Biochemist: The target is a ribosomal subunit interface protein from Verrucomicrobiota, possibly just one domain of it. The site spans its N-terminus, the adjoining strand and a helix. The binder is a nanobody, and both chains are numbered sequentially.

Target: MKNNLILSGLHFDLKDGHKTLISEKMEKIFKHEEKIIRARIELEHDSKSSSHKNEYVAKGHLELKGTTITISTASDNINKSIDDLVDKLDRGLRRRSRLRRVKRKQGSLNELPQAA

Starting nanobody: DVQLVESGGGSVQAGGSLRLSCAASGRTSSISSMAWFRQAPGKEREFVVAILFLINSPSYADSVKGRFTISVDNAKDTVYLQMNSLKPEDTAVYYCAARVFSRRSSGFYDYWGLGTQVTVSS

Predicted complex (target, then binder):
Amino acid sequence: MKNNLILSGLHFDLKDGHKTLISEKMEKIFKHEEKIIRARIELEHDSKSSSHKNEYVAKGHLELKGTTITISTASDNINKSIDDLVDKLDRGLRRRSRLRRVKRKQGSLNELPQAA
Amino acid sequence: DVQLVESGGGSVQAGGSLRLSCAASGRTSSISSMAWFRQAPGKEREFVVAILFLINSPSYADSVKGRFTISVDNAKDTVYLQMNSLKPEDTAVYYCAARVFSRRSSGFYDYWGLGTQVTVSS
Repeated sequence: MKNNLILSGLHFDLKDGHKTLISEKMEKIFKHEEKIIRARIELEHDSKSSSHKNEYVAKGHLELKGTTITISTASDNINKSIDDLVDKLDRGLRRRSRLRRVKRKQGSLNELPQAA
Repeated sequence: DVQLVESGGGSVQAGGSLRLSCAASGRTSSISSMAWFRQAPGKEREFVVAILFLINSPSYADSVKGRFTISVDNAKDTVYLQMNSLKPEDTAVYYCAARVFSRRSSGFYDYWGLGTQVTVSS
């Protein structure tokens, strides 16, 4: 059973409710990519921003064999930033999986519907 | 394709201790959380404790906080429930449950054991 998700806060009070929420949302990431060595999620409250649009930052680092996926998201709500981060990490993993496939390129990969 | 087998139930006097085990087999790498539930006769099944494996984070019901401790042996795919300072109110069938990784967040546990009886006498 895996124990490789590290959570932290920068100027953000990271409570047990946040830890549970992030762990559950990250389940789809760990389901699709069994070879994740480590994931780090950092939540930040950027009080220096005078704009409320970027007040809450979520940063994610997925360490994989031979590469790292790093994504940062920001919004006016920490839950929105977390959701966007998880979606972008999932998309980054899918793109990496396509690029890792054998040299044969499938030029007709099914175009996926846009996210609902 | 996950199986759970509880053990360690039995009878003890109030103030005593028991350690329950839940051995998981099958696709155990797919398990994201394990939990203990209990059900006393004539009552609804009640949450006791869960552990989220990704972050190694347990959450206890208030009624057992400070008395019960969950732990994990990853080499054996086994979760333990150390139950101390047992009370007659802890008498129940204790069930192990497992949640697997999902694309959708869920509070449901996908797999359940058959349970082990714990009896605490006055």

Structural biologist: All structures and binding effects here are a model's predictions, presumably reasonable but unmeasured. The nanobody's CDR2 lies against the target's N-terminus and strand, while CDR3 meets the helix around target Glu27, Phe30 and Lys31.

Biochemist: What does lysine in place of Arg99, in CDR3, do?

Structural biologist: It is predicted to be damaging. Arg99 forms a salt bridge with target Glu27, and with lysine the model finds no reliable pose. The charge is unchanged, so arginine's reach and broad hydrogen-bonding head may matter.

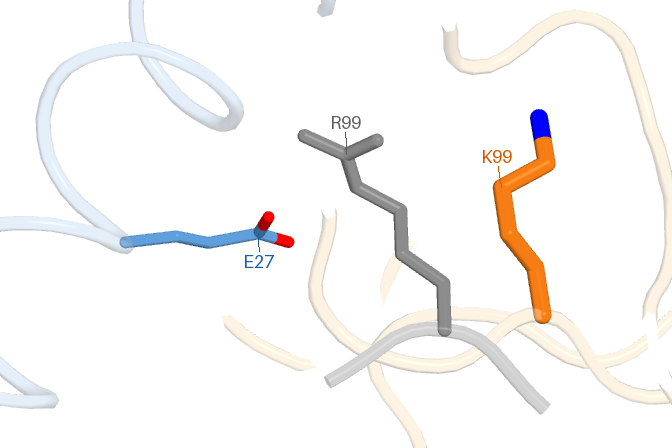
Lysine in place of Arg99 near target Glu27, with the old side chain gray, the new orange and the target blue. These views use one predicted model apiece and draw its polar contacts as dashes; the discussion ignores those that don't recur across predictions.

Biochemist: How about alanine in place of Leu52 in CDR2, with serine in place of Phe101 and glutamate in place of Ser102 in CDR3?

Structural biologist: That candidate scores far below the start. Leu52 rests on target Thr20, Phe101 covers target Glu27, Phe30 and Lys31, and Ser102 makes a backbone hydrogen bond with target Lys28. The placement becomes uncertain, perhaps through lost hydrophobic surface, though no single substitution can be blamed.

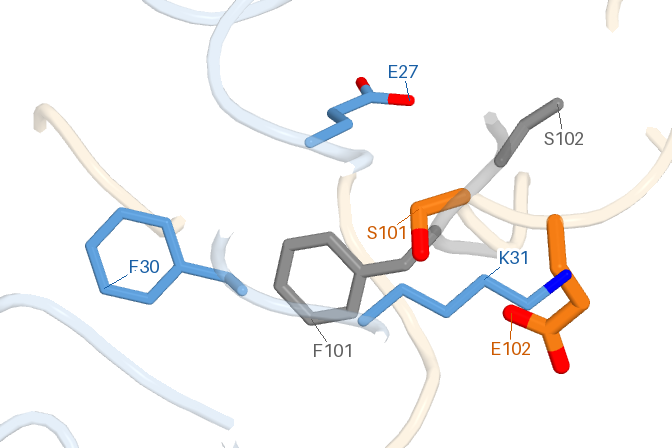
Serine at 101 and glutamate at 102, overlaid on the earlier pose, with target Glu27, Phe30 and Lys31.

Biochemist: And valine in place of Phe53, in CDR2?

Structural biologist: It is much less likely to bind, by the model. Phe53 leans on target Met1, and no dependable complex emerges with valine, which may be too short to meet that flexible, greasy side chain.

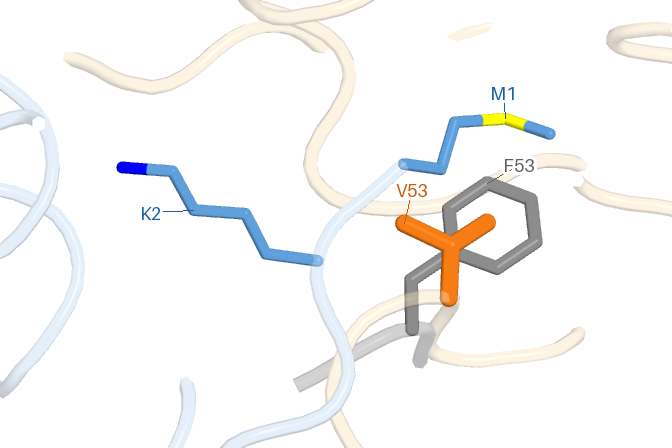
Valine at 53, overlaid on the earlier pose, with target Met1 and Lys2.

Biochemist: Threonine in place of Asn56, also in CDR2?

Structural biologist: This scores below the start. Asn56 only grazes target Asn3, so its contacts don't explain why the pose becomes doubtful.

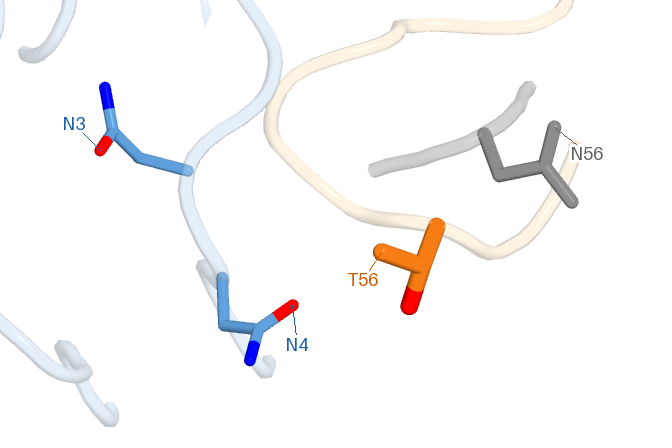
Threonine at 56 with target Asn3 and Asn4.

Biochemist: What about leucine in place of both Phe53 and Phe101, with proline in place of Asn56?

Structural biologist: The combination is predicted to be severely damaging. The rings against target Met1 and the helix are gone, and the binder has no convincing position. Proline could also distort CDR2, but the effects can't be separated.

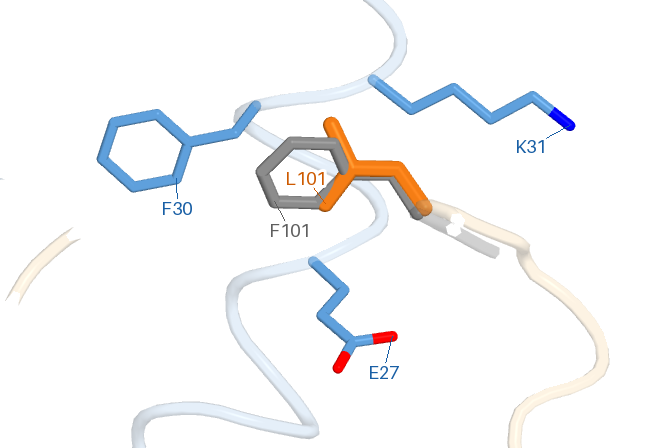
Leucine at 101, overlaid on the earlier pose, with target Glu27, Phe30 and Lys31.

Biochemist: Alanine in place of Phe53 and isoleucine in place of Phe101?

Structural biologist: The pair scores below the start, without a trustworthy pose. Both side chains shrink, which may weaken the packing on target Met1, around target Phe30, or both.

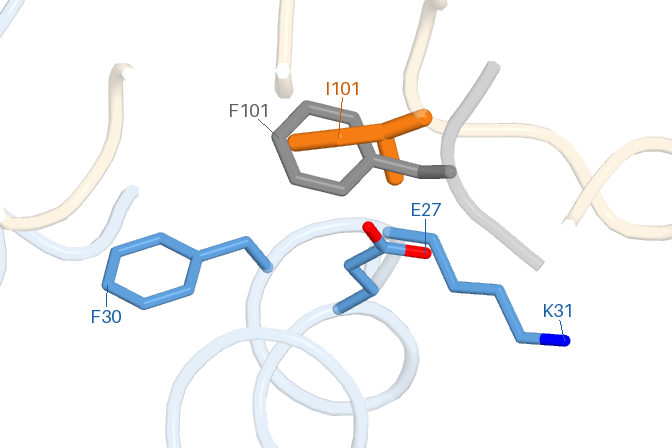
Isoleucine at 101 with target Glu27, Phe30 and Lys31.

Biochemist: Histidine in place of Phe101, by itself?

Structural biologist: By the model, that is less likely to bind, and the docking is uncertain. Histidine keeps a ring, but a polar one, probably a poorer partner for target Phe30 and the hydrocarbon stems of Glu27 and Lys31.

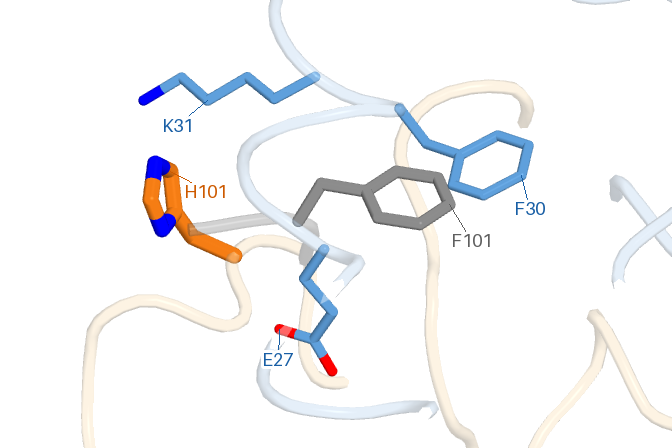
Histidine at 101, overlaid on the earlier pose, with target Glu27, Phe30 and Lys31.

Biochemist: What happens with glycine in place of Ser32, in CDR1?

Structural biologist: It is predicted to be advantageous and becomes the running best. Serine's hydrogen bond to target Glu27 goes, and binder Arg103 loses its packing on target Lys28 and His32 and its salt bridge with Asp90. However, binder Leu54 gains packing on target Lys2 and Glu27, so the extra room may let CDR2 settle closer.

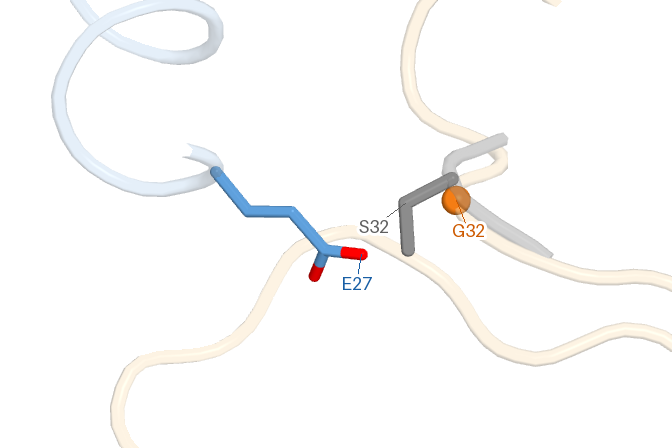
Glycine at 32 with target Glu27.

Biochemist: On that background, tyrosine in place of Phe53 and threonine in place of Ser102?

Structural biologist: This candidate falls far below the running best in score and has no reliable pose. Phe53 lies on target Met1, while Ser102 now just brushes target Glu27. A buried hydroxyl or a branched residue in the loop could be responsible.

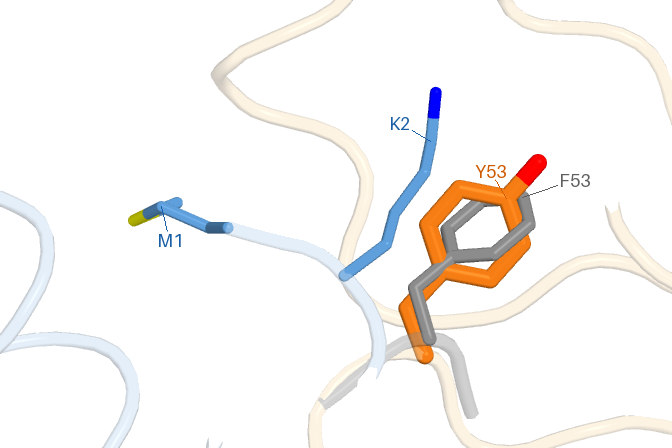
Tyrosine at 53 with target Met1 and Lys2.

Biochemist: Leucine in place of Phe53, with lysine in place of Ile55 in CDR2?

Structural biologist: That is far less likely to bind, by the model, which can't place it with confidence. Ile55 nestles among target Leu5, Leu7, Lys19 and Ser23. A positive charge should suit that largely hydrophobic spot poorly, although the contact with target Met1 may suffer too.

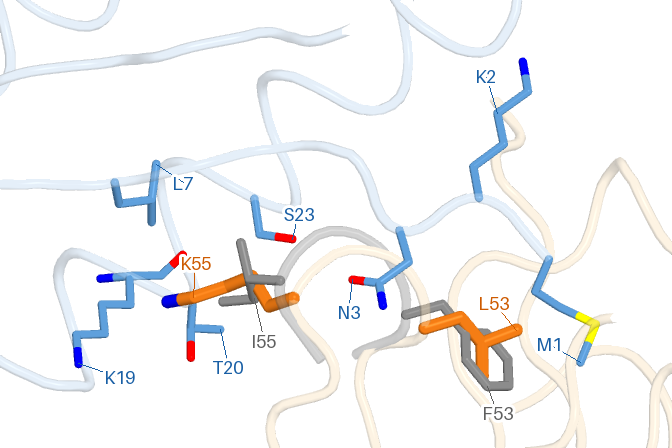
Lysine at 55 and leucine at 53, overlaid on the earlier pose, with target residues including Met1, Leu7, Lys19 and Ser23.

Biochemist: Aspartate in place of Ser29 in CDR1, and glycine in place of Val100 in CDR3?

Structural biologist: Together they score above the running best, and both carry forward. Ser29 skims target Lys2, whereas Asp29 sits near the like-charged target Glu34, hardly an obvious gain. Val100 has no lasting contact, but Gly100 grazes target Glu27, and binder Ser102 gains a backbone hydrogen bond to that glutamate. A more pliable CDR3 may help, though neither substitution is tested alone.

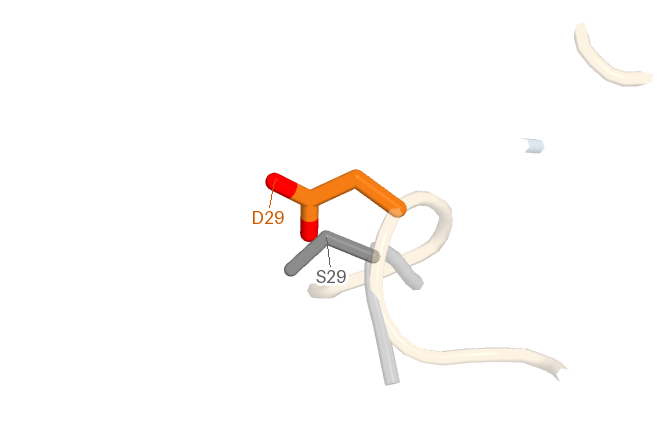
Aspartate at 29, with no target residue close enough to be drawn.

Biochemist: Glycine in place of Ser102?

Structural biologist: It is predicted to be tolerated, scoring about level, so the running best stays. The hydrogen bond to target Glu27 uses the backbone and survives. Binder Leu54 trades target Lys2 for Met26, while framework Asn74 and Asp77 lose contacts with target Met1.

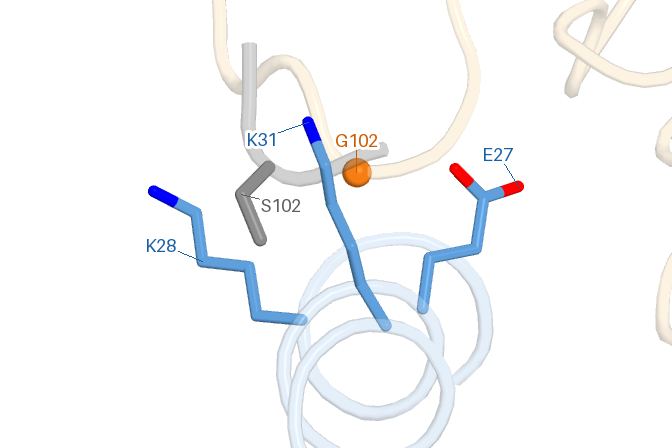
Glycine at 102 with target Glu27, Lys28 and Lys31.

Biochemist: Just leucine in place of both Phe53 and Phe101?

Structural biologist: The prediction is that this is severely damaging. The rings touch target Met1 and, from 101, target Lys2, Glu27 and Lys31. No credible pose remains, so the smaller leucines apparently can't substitute in this setting.

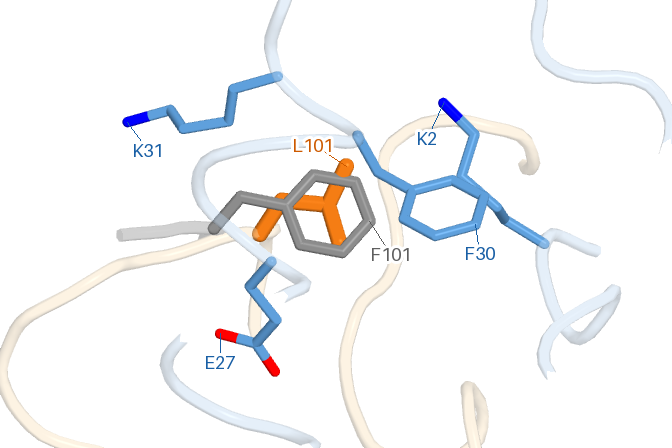
Leucine at 101 with target Lys2, Glu27, Phe30 and Lys31.

Biochemist: Leucine in place of Phe53, lysine in place of Phe101 and, further along CDR3, glycine in place of Ser106?

Structural biologist: This scores below the running best. Leu53 still meets target Met1, and Lys101 lies along target Glu27 and Lys31, but position 106 loses its faint touch on target Glu24. Binder Leu54 loses its packing and backbone hydrogen bond with target Lys2, and new contacts with target Met1, Asn3 and Met26 seemingly don't compensate.

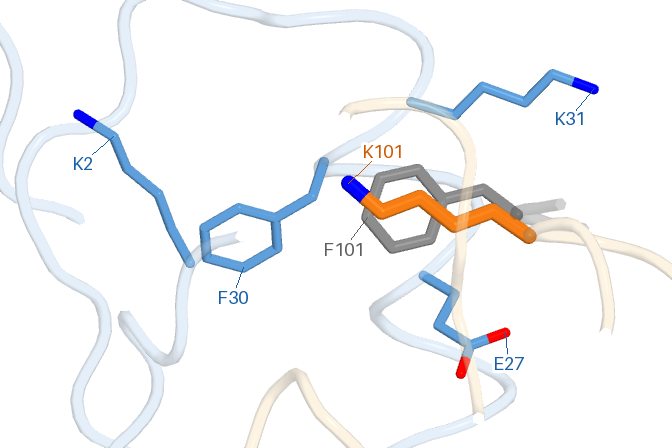
Lysine at 101 with target Lys2, Glu27, Phe30 and Lys31.

Biochemist: Valine in place of both Ile31, in CDR1, and Leu52, with leucine in place of Phe101?

Structural biologist: By the model, the candidate is much less likely to bind, and its pose is unresolved. Ile31 scarcely reaches target Met1, but Leu52 sits on target Thr20 and Phe101 on the helix. Trimming all three may leave the packing too loose.

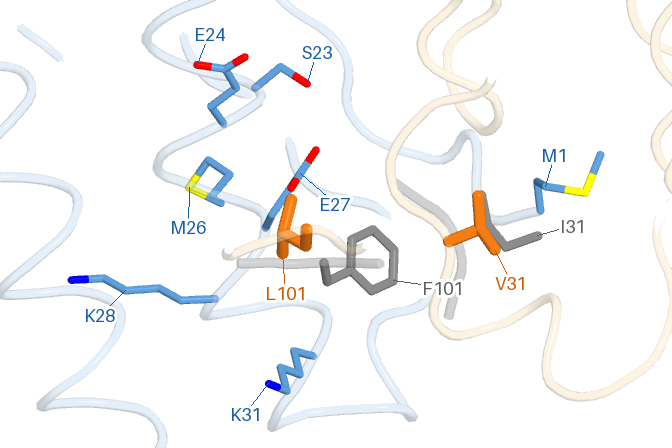
Leucine at 101 and valine at 31, overlaid on the earlier pose, with target residues including Met1, Glu27 and Lys31.

Biochemist: Leucine in place of both Phe53 and Phe101, with glycine in place of Ser102?

Structural biologist: The trio is predicted to be advantageous and becomes the running best. Leu53 keeps target Met1, Leu101 covers target Glu27, Phe30 and Lys31, and Gly102 retains the backbone bond to Glu27. Binder Met34 gains packing on target Met1, and binder Ser105 a hydrogen bond to target Glu24, although bonds to the backbone of target Met1 and Lys2 are lost. Glycine alone is neutral and the leucines alone score far lower, so they depend on each other, perhaps because glycine lets CDR3 seat the leucine.

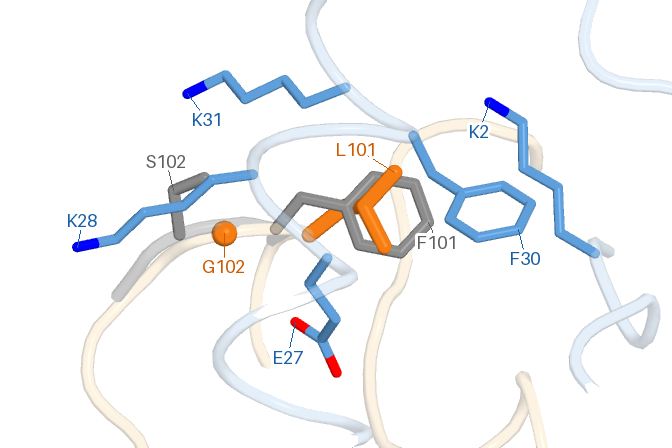
Leucine at 101 and glycine at 102 with target Lys2, Glu27, Lys28, Phe30 and Lys31.

Biochemist: Serine in place of Asp29 and alanine in place of Ser33 in CDR1, with arginine in place of Leu52?

Structural biologist: That scores below the running best. Position 29 stays marginal, and 33 makes no stable contact either way. Arg52 exchanges packing on target Thr20 for a salt bridge with target Glu24, while binder Leu54 loses its backbone bond with target Asn4. The new ion pair may not repay those losses.

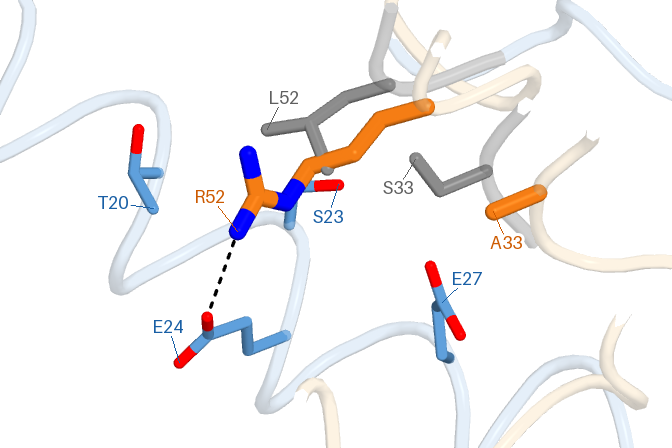
Arginine at 52 and alanine at 33 with target Thr20, Ser23, Glu24 and Glu27.

Biochemist: Which design is best overall?

Structural biologist: The one carrying Asp29, Gly32, Leu53, Gly100, Leu101 and Gly102. It scores far above the start, with a moderately confident predicted interface.

Final nanobody: DVQLVESGGGSVQAGGSLRLSCAASGRTDSIGSMAWFRQAPGKEREFVVAILLLINSPSYADSVKGRFTISVDNAKDTVYLQMNSLKPEDTAVYYCAARGLGRRSSGFYDYWGLGTQVTVSS

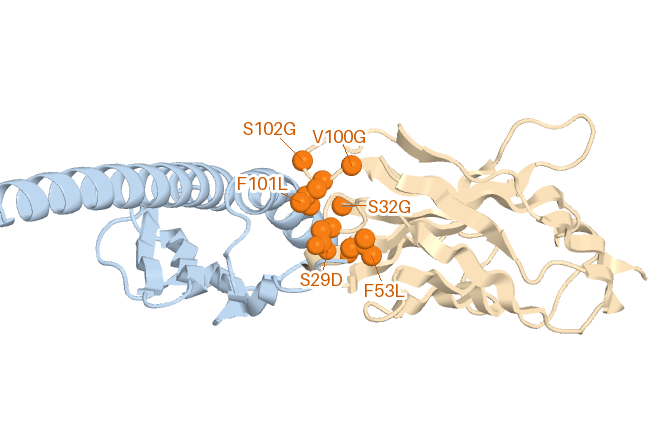
The final complex, target pale blue and binder pale orange, with side chains that differ from the start as orange spheres.

Biochemist: So what does this target want from a binder?

Structural biologist: The predictions favor a hydrophobic CDR2: Leu52 on target Thr20, Leu53 on Met1, Ile55 between strand and helix, and Leu54 packing on Leu5 and Phe30 while its backbone pairs with Asn4 and Leu5. Target Glu27 is best served by Arg99 and the backbone at 102, with room left by glycine at 32. Position 101 suits a large nonpolar side chain over target Phe30, and the leucines at 53 and 101 are favored only alongside Gly102. The predictions argue against lysine at 99, threonine at 56, small residues at 53 and polar ones at 101, and, less certainly because other substitutions accompany them, against charges at 52 or 55.